# Binding a helix-flanked loop of an Lrp/AsnC family regulator

A glycine, with no side chain to shield its backbone, opens a short loop between two helices at the centre of this site. The target is an Lrp/AsnC family transcriptional regulator from the TACK group, possibly a single domain of it, and the binder is an antibody Fv. All structures and outcomes described here are computed, and none has been measured.

Target sequence: MDEIDMKILKLLQEDSRISYTDLSGNVGISETAIRRRVKKLLDEGIITKFTIKIDPEKLGKGVTAFVGVDVGGEMGPVAGSELLNDPAISELYTVTGDFDLLIKVTCKDVKELERVIERVRSMDFTKTTKTHVVLRKLKDSPLEP

Starting design: VH: QVQLVQSGAEVKKPGSSVKVSCKASGYTFTNYGTHWVRQAPGQGLEWMGWINAKLDYTQYNEKFKGRVTITADKSTSTAYMELSSLRSEDTAVYYCARLGSDFVYWGQGTTVTVSS VL: DIQMTQSPSSLSASVGDRVTITCKASQNIDVDLAWYQQKPGKAPKSLISSANRLQSGVPSRFSGSGSGTDFTLTISSLQPEDFATYFCQQLDDLPWTFGQGTKVEIK

Predicted starting complex, target first:
Amino acid sequence: MDEIDMKILKLLQEDSRISYTDLSGNVGISETAIRRRVKKLLDEGIITKFTIKIDPEKLGKGVTAFVGVDVGGEMGPVAGSELLNDPAISELYTVTGDFDLLIKVTCKDVKELERVIERVRSMDFTKTTKTHVVLRKLKDSPLEP
Amino acid sequence: QVQLVQSGAEVKKPGSSVKVSCKASGYTFTNYGTHWVRQAPGQGLEWMGWINAKLDYTQYNEKFKGRVTITADKSTSTAYMELSSLRSEDTAVYYCARLGSDFVYWGQGTTVTVSS
Amino acid sequence: DIQMTQSPSSLSASVGDRVTITCKASQNIDVDLAWYQQKPGKAPKSLISSANRLQSGVPSRFSGSGSGTDFTLTISSLQPEDFATYFCQQLDDLPWTFGQGTKVEIK
């Protein structure tokens, strides 16, 4: 990956709808070279997908929380499977430290959050949970390539 | 209609500097990089570097690094190329250029003559 | 940097002749090659982009071919206004690099 690829990534991160014609003019190589480089970035998994960001509050989903989940020993693979299918959970990680899993919950209100936490606590693999309700998101910047 | 209009011819002594301007019109200046290319008498074209004002980025041909400075003024849609420590072999026509969707658009050229 | 080697460096031809100029890249540049015509005291004029695409207003006697590393500009029937210098340029990568030029002279 070279400096041209990094410029392409920067431009795509600011506006992924930028045309390959405009990328060509901004980067200084032909449109066909741009297409080939973007395809290579996709094929190598450097670009994972093209998508959009949505403001959850505008969809009526104004509560965000991070929940640490301590999992009973050998239940890790099963824990991941059940949590992957929960529509209120948008991010799921295995982590080091005090917990085995960290999940991001986005939902309508505190009552719905409580129901999600109760559902997670009721799963056979869950030993304990610890919830951090997000009060305010102060920064949400894309990765600097 | 894309236009790149350059400053006039210059005669310089060895060791001095020259600054050539390139005023762009007919397009959004910050959406396209401005390139500088020179051509010595009877010689081919040689890329000197470019500036992209949107990326706040310059890149120079290694041959000229340390002697060339490329800048831009967004408010006037004008790019500048300054070449310092001039030598007789820097006598050339200097072009600004912009890559379009199909081809490069060229300025009219600025003749710089370096003689003692 | 991608080196562009152009041949011949000059040629002599008569009006009506078929002229062929070649350009070779030091690495695969797919079709990312442009051809230019330049007359004395003038900026280069774009003829062909993407190896074989004629710019609007360029006479059909000009054609380009090739991909990868080997490219050809052909003038099928040379006209008086075609006596000029011709350059290739790769647009696959920065820095921009050019062939050294081919001067087409009247025989």

Binder residues are marked VH or VL and numbered sequentially along each chain, while unmarked residues belong to the target. Initially, VH covers the stretch from G25 to I29 and the helix bearing K7 and L11. VL holds the loop at G28 and S30 and presents aspartates to R36 and R37.

## 1. VH 52, VL 91 and VL 94

If the binder is given VH N52->S + VL L91->V + VL L94->F, it is predicted to bind the target worse. Beforehand, VH N52 hydrogen-bonds to the N26 backbone, VL L91 lies against S30 with a backbone hydrogen bond, and VL L94 rests on I4.

The variant has no reliable modelled pose. Serine may be too short or phenylalanine too bulky, but the three effects cannot be separated. The starting design remains the running best.

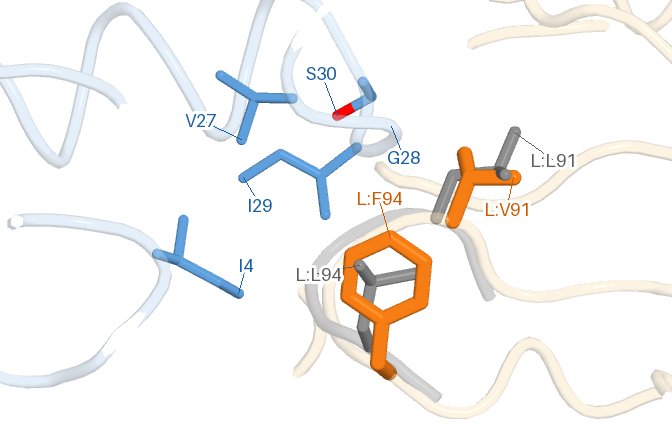
VL L94->F and VL L91->V beside I4 and V27 to S30, with old side chains gray, new ones orange and target residues blue. Dashes in these pictures mark polar contacts in a single prediction; some don't hold up in repeat predictions, and the text doesn't count them.

## 2. VH 55, VH 99 and VL 93

When VH L55->M + VH L99->Y + VL D93->T is introduced, predicted binding declines. VH L55 originally packs against K7 and L11, and VH L99 against G28 and I29. VL D93 forms a salt bridge with R37, although it lies near the like-charged D2.

Again the complex cannot be placed with confidence. Threonine gives up the charge pairing and tyrosine may crowd the loop, either of which could contribute. The set is discarded.

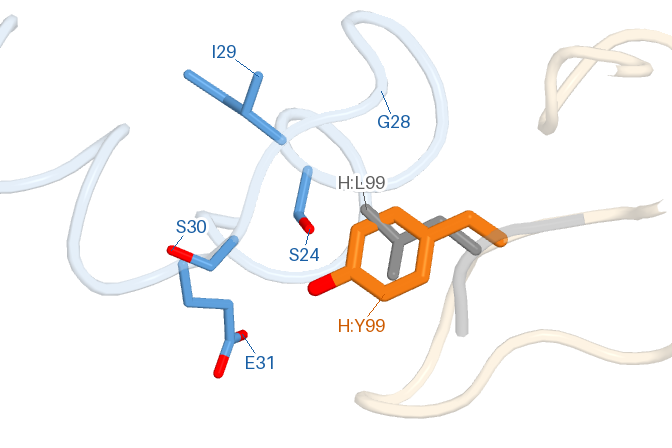
VH L99->Y near S24 and G28 to E31.

## 3. VH 99

VH L99->I likely makes the binder tighter than the running best. Isoleucine covers G28 and I29 as leucine did, so the differences appear elsewhere. Hydrogen bonds form from VH N52 to N26, between the VH S101 and E31 backbones, and from the VL L91 backbone to S30. Meanwhile, VH L55 leaves K7 and VH Y57 loses its bond to E3.

Branching closer to the backbone may subtly reseat the Fv on the loop. This variant becomes the running best.

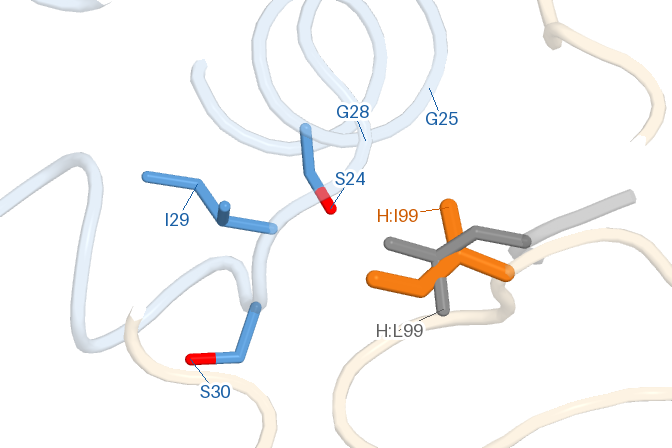
VH L99->I with S24, G25, G28, I29 and S30.

## 4. VH 99, VH 102 and VL 32

Here VH I99->L + VH D102->G + VL D32->S sharply lowers predicted binding. The first replacement undoes the previous gain, and the second removes a side chain that only grazes S30, E31 and T32. The third alters an aspartate that hydrogen-bonds to S30, T32 and the A33 backbone and pairs with R36.

No dependable pose emerges. Lost polar contacts or a more flexible CDR-H3 might be responsible, and the running best is unchanged.

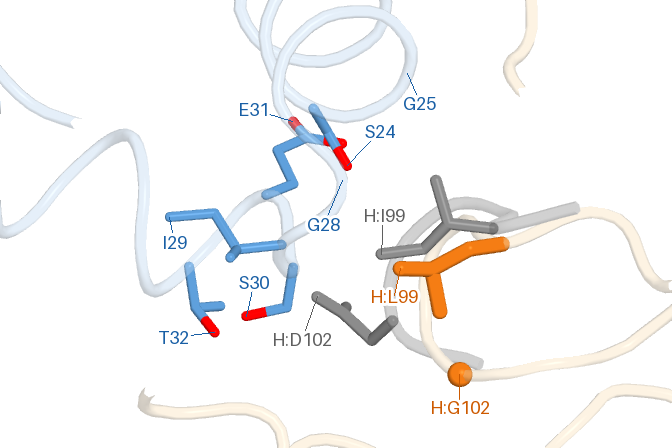
VH I99->L and VH D102->G, with the variant laid onto the earlier design's pose, near S24, G25 and G28 to T32.

## 5. VL 92

With VL D92->Y, predicted affinity for the target worsens greatly. The aspartate forms a salt bridge with R36, whereas the tyrosine variant yields no trustworthy pose.

Because this replacement is made alone, the loss belongs to this position. A small acid evidently suits the arginine better than a large neutral ring, though lost charge and added bulk cannot be told apart. VL D92 stays.

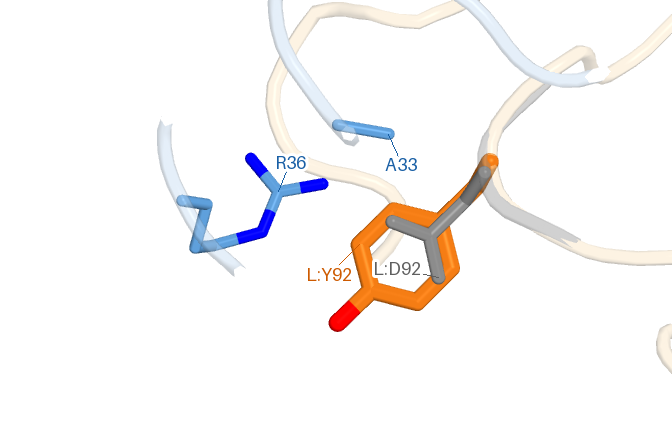
VL D92->Y beside A33 and R36.

## 6. VH 101, VH 102 and VL 30

Carrying VH S101->L + VH D102->E + VL D30->N, the binder is expected to bind far more weakly than the running best. VH S101 had shared a backbone hydrogen bond with E31, VH D102 had sat at the edge of the loop, and VL D30 had leaned on R36 in a salt bridge.

The model finds no convincing arrangement. Asparagine cannot supply that charge, and larger CDR-H3 side chains may fit poorly near E31. None of the three is kept.

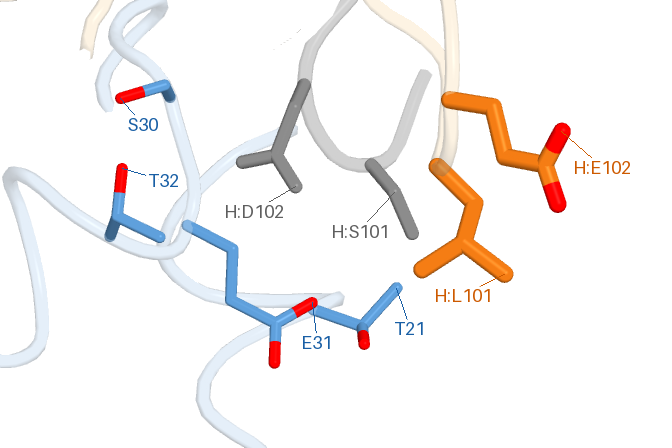
VH S101->L and VH D102->E near T21, S30, E31 and T32.

## 7. VH 32, VH 50 and VH 99

Given VH Y32->S + VH W50->Y + VH I99->L, the binder will likely bind the target better. VH S32 still touches G25, and VH L99 still covers G28 and I29. Where VH W50 lay across N26, V27 and G28, the tyrosine packs on V27 and hydrogen-bonds to K7 and the N26 and V27 backbones.

VH K54 gains contact with L11 and VH L55 with K10, while the hydrogen bonds from VH N52 to the N26 side chain, VH Y57 to K7 and VH S101 to E31 disappear. The new hydroxyl plausibly suits the exposed backbone at the helix end, but it is not tested alone. All three replacements enter the running best.

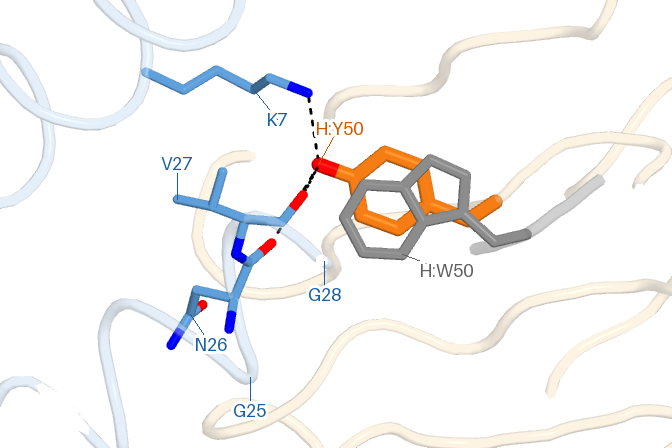
VH W50->Y with K7 and G25 to G28.

## 8. VH 32, VH 33 and VL 30

When VH S32->P + VH G33->E + VL D30->E is introduced, computed binding declines steeply. In the running best, VH S32 touches G25, VH G33 bonds to it backbone to backbone, and VL D30 pairs with R36.

The variant lacks a credible pose. Such a close approach to G25 probably leaves little room for glutamate, and proline could distort CDR-H1. The set is dropped.

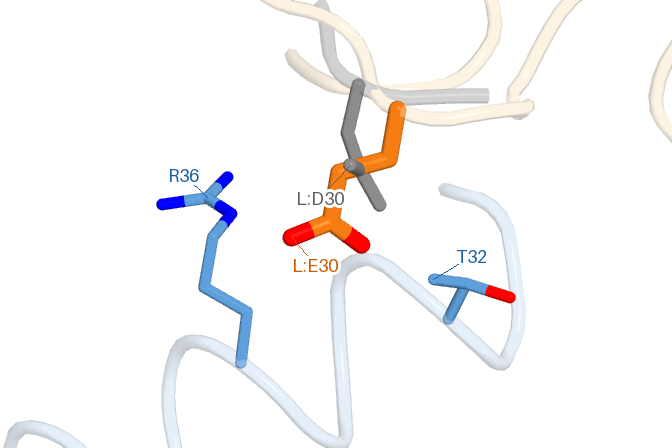
VL D30->E beside T32 and R36.

## 9. VH 55, VH 99 and VH 102

VH L55->Y + VH L99->K + VH D102->E likely makes a much looser binder. VH Y55 keeps L11 and reaches E14 but abandons K7 and K10. VH K99 retains I29 and hydrogen-bonds to S24, yet no longer covers G28. VH E102 makes no lasting contact, whereas the aspartate bonded to the E31 backbone despite their like charges.

VH Y50 also loses K7, and VH N52 trades the N26 backbone for its side chain. Placing a charge against a nonpolar part of the loop may be costly, although the blame could be shared. The running best stands.

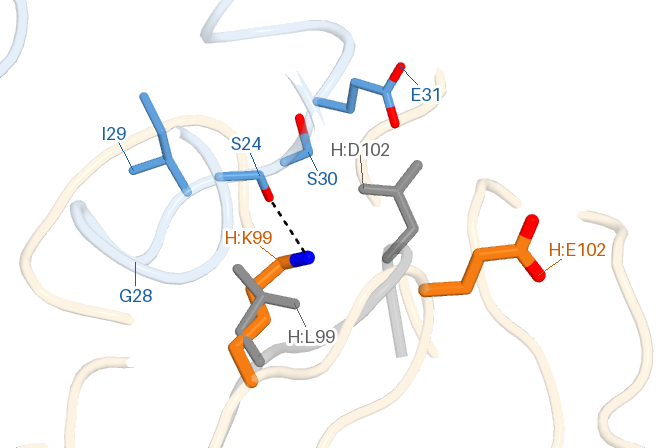
VH L99->K and VH D102->E near S24 and G28 to E31.

## 10. VH 32, VH 50 and VL 30

Here VH S32->D + VH Y50->D + VL D30->N lowers predicted binding by a wide margin. VH D32 maintains contact with G25. VH D50 forms a salt bridge with K7 but gives up the tyrosine's backbone bonds and its packing on V27. VL N30 still lies against R36, without the charge pairing.

VH K54 also withdraws from L11 and N26. The new salt bridge apparently cannot repay these losses, and the variant is set aside.

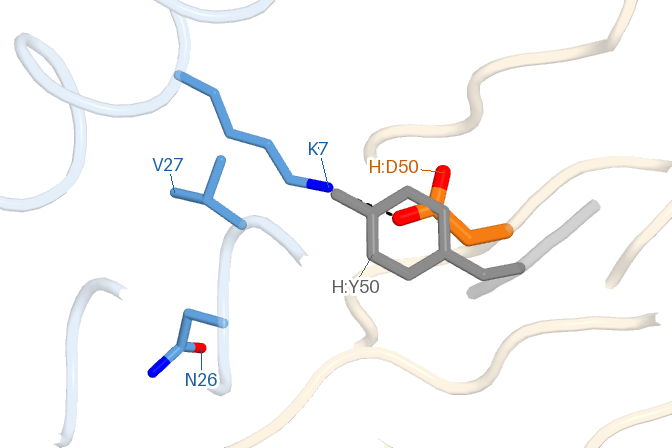
VH Y50->D with K7, N26 and V27.

## 11. VH 50, VH 59 and VL 32

With VH Y50->M + VH Q59->W + VL D32->S, predicted affinity improves. VH M50 loses the tyrosine's hydrogen bonds and only brushes N26 and V27. VH W59 exchanges the glutamine's hydrogen bond to K7 for packing against E3 and K7. VL S32 keeps the bond to S30 but releases T32 and R36, which VL D30 and VL D92 still engage through salt bridges to the arginine.

VH N52 regains the N26 side chain, and VH D102 settles against S30. The indole, lying on the aliphatic stems of charged helix residues, may compensate for the lost polar contacts, though its share is unknown. VL D32->S, also present in trial 4, is thus tolerable in this setting. The variant becomes the running best.

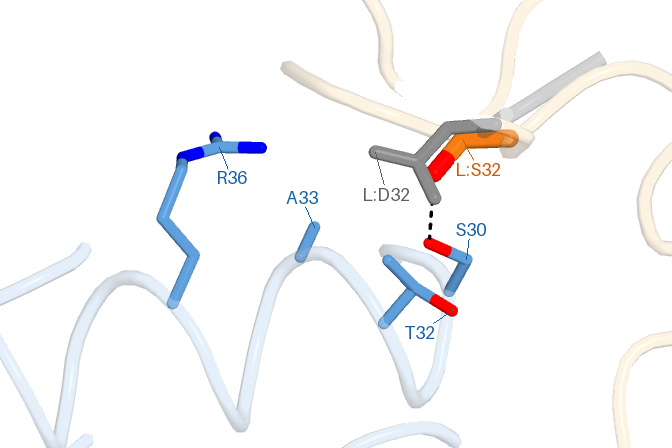
VL D32->S with S30, T32, A33 and R36.

## 12. VH 57, VL 91 and VL 93

A binder with VH Y57->V + VL L91->A + VL D93->K is expected to bind more weakly than the running best. VH V57 scarcely reaches K7, on which the tyrosine packed. VL A91 preserves the backbone bond to S30 but loses the side-chain packing. VL K93 removes the repulsion with D2, but also the salt bridge with R37.

VL L94 leaves I4 as well, and new contacts from VH H35 to G28 and VH M50 to V27 seem insufficient to compensate. These replacements are not retained.

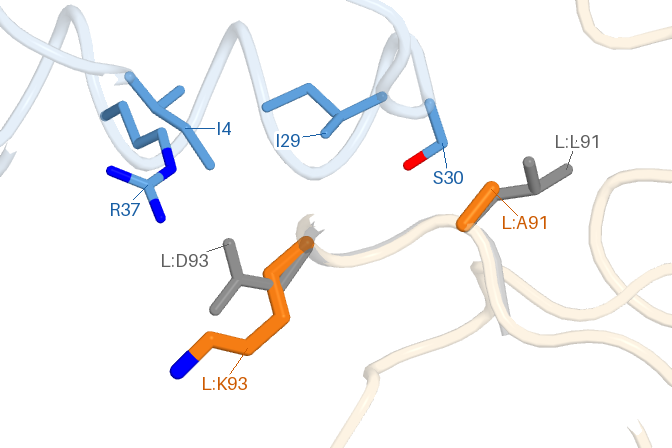
VL L91->A and VL D93->K near I4, I29, S30 and R37.

## 13. VH 55

If given VH L55->W, the binder will likely bind about as well as before. Tryptophan keeps the leucine's contact with L11 and adds packing and a hydrogen bond to E14.

The contacts do not explain why this brings no gain, though an exposed hydrogen bond may be worth little in competition with water. The running best keeps leucine.

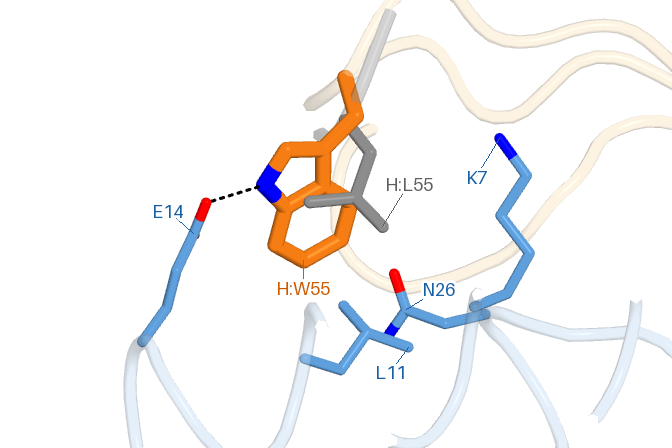
VH L55->W with K7, L11, E14 and N26.

## 14. VL 30

When VL D30->E is introduced alone, predicted binding holds roughly steady. Both acids pack against T32 and form a salt bridge with R36, whose flexible side chain presumably accommodates the extra length.

This suggests that the loss in trial 8 arose from the CDR-H1 replacements, although the background differs. The aspartate is retained.

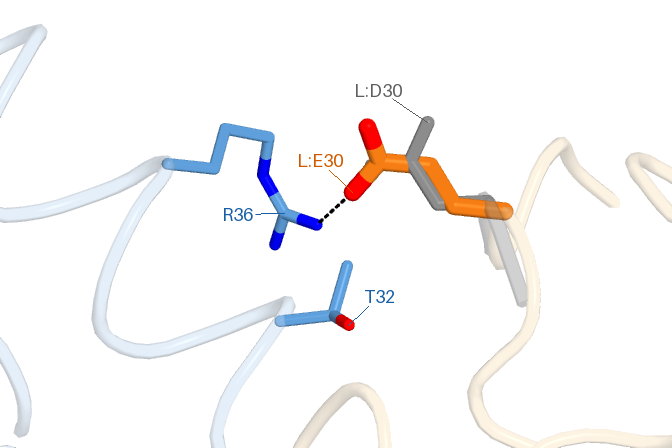
VL D30->E with T32 and R36.

## What the predictions favor

The best design overall comes from trial 11 and differs from the start by VH Y32->S + VH W50->M + VH Q59->W + VL D32->S. It is predicted to bind far better than the starting design, with moderate confidence in the modelled interface.

Final design: VH: QVQLVQSGAEVKKPGSSVKVSCKASGYTFTNSGTHWVRQAPGQGLEWMGMINAKLDYTWYNEKFKGRVTITADKSTSTAYMELSSLRSEDTAVYYCARLGSDFVYWGQGTTVTVSS VL: DIQMTQSPSSLSASVGDRVTITCKASQNIDVSLAWYQQKPGKAPKSLISSANRLQSGVPSRFSGSGSGTDFTLTISSLQPEDFATYFCQQLDDLPWTFGQGTKVEIK

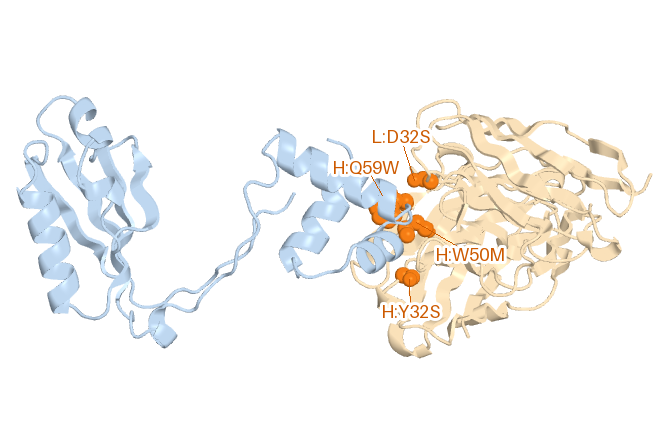
The final complex, with the target pale blue, the binder pale orange and side chains that differ from the start shown as orange spheres.

The predictions favor a close grip on the target's backbone from G25 to S30, supplied by VH G33, VH N52, VL L91 and VL W96. A branched aliphatic residue at VH 99 suits G28 and I29, and a small polar residue suffices at VL 32 beside S30. Along the first helix, the favored design packs aromatics at VH 57 and VH 59 against K7, and leucines at VH 55 and VL 94 against L11 and I4. Opposite R36 and R37 it keeps acids at VL 30, VL 92 and VL 93, with either aspartate or glutamate serving at VL 30.

The clearest replacement to avoid is tyrosine at VL 92. Evidence from combined replacements also cautions against neutralizing VL 30, removing the acid at VL 93, introducing charge at VH 50 or VH 99, altering VH D102, or crowding the approach of VH G33 to G25.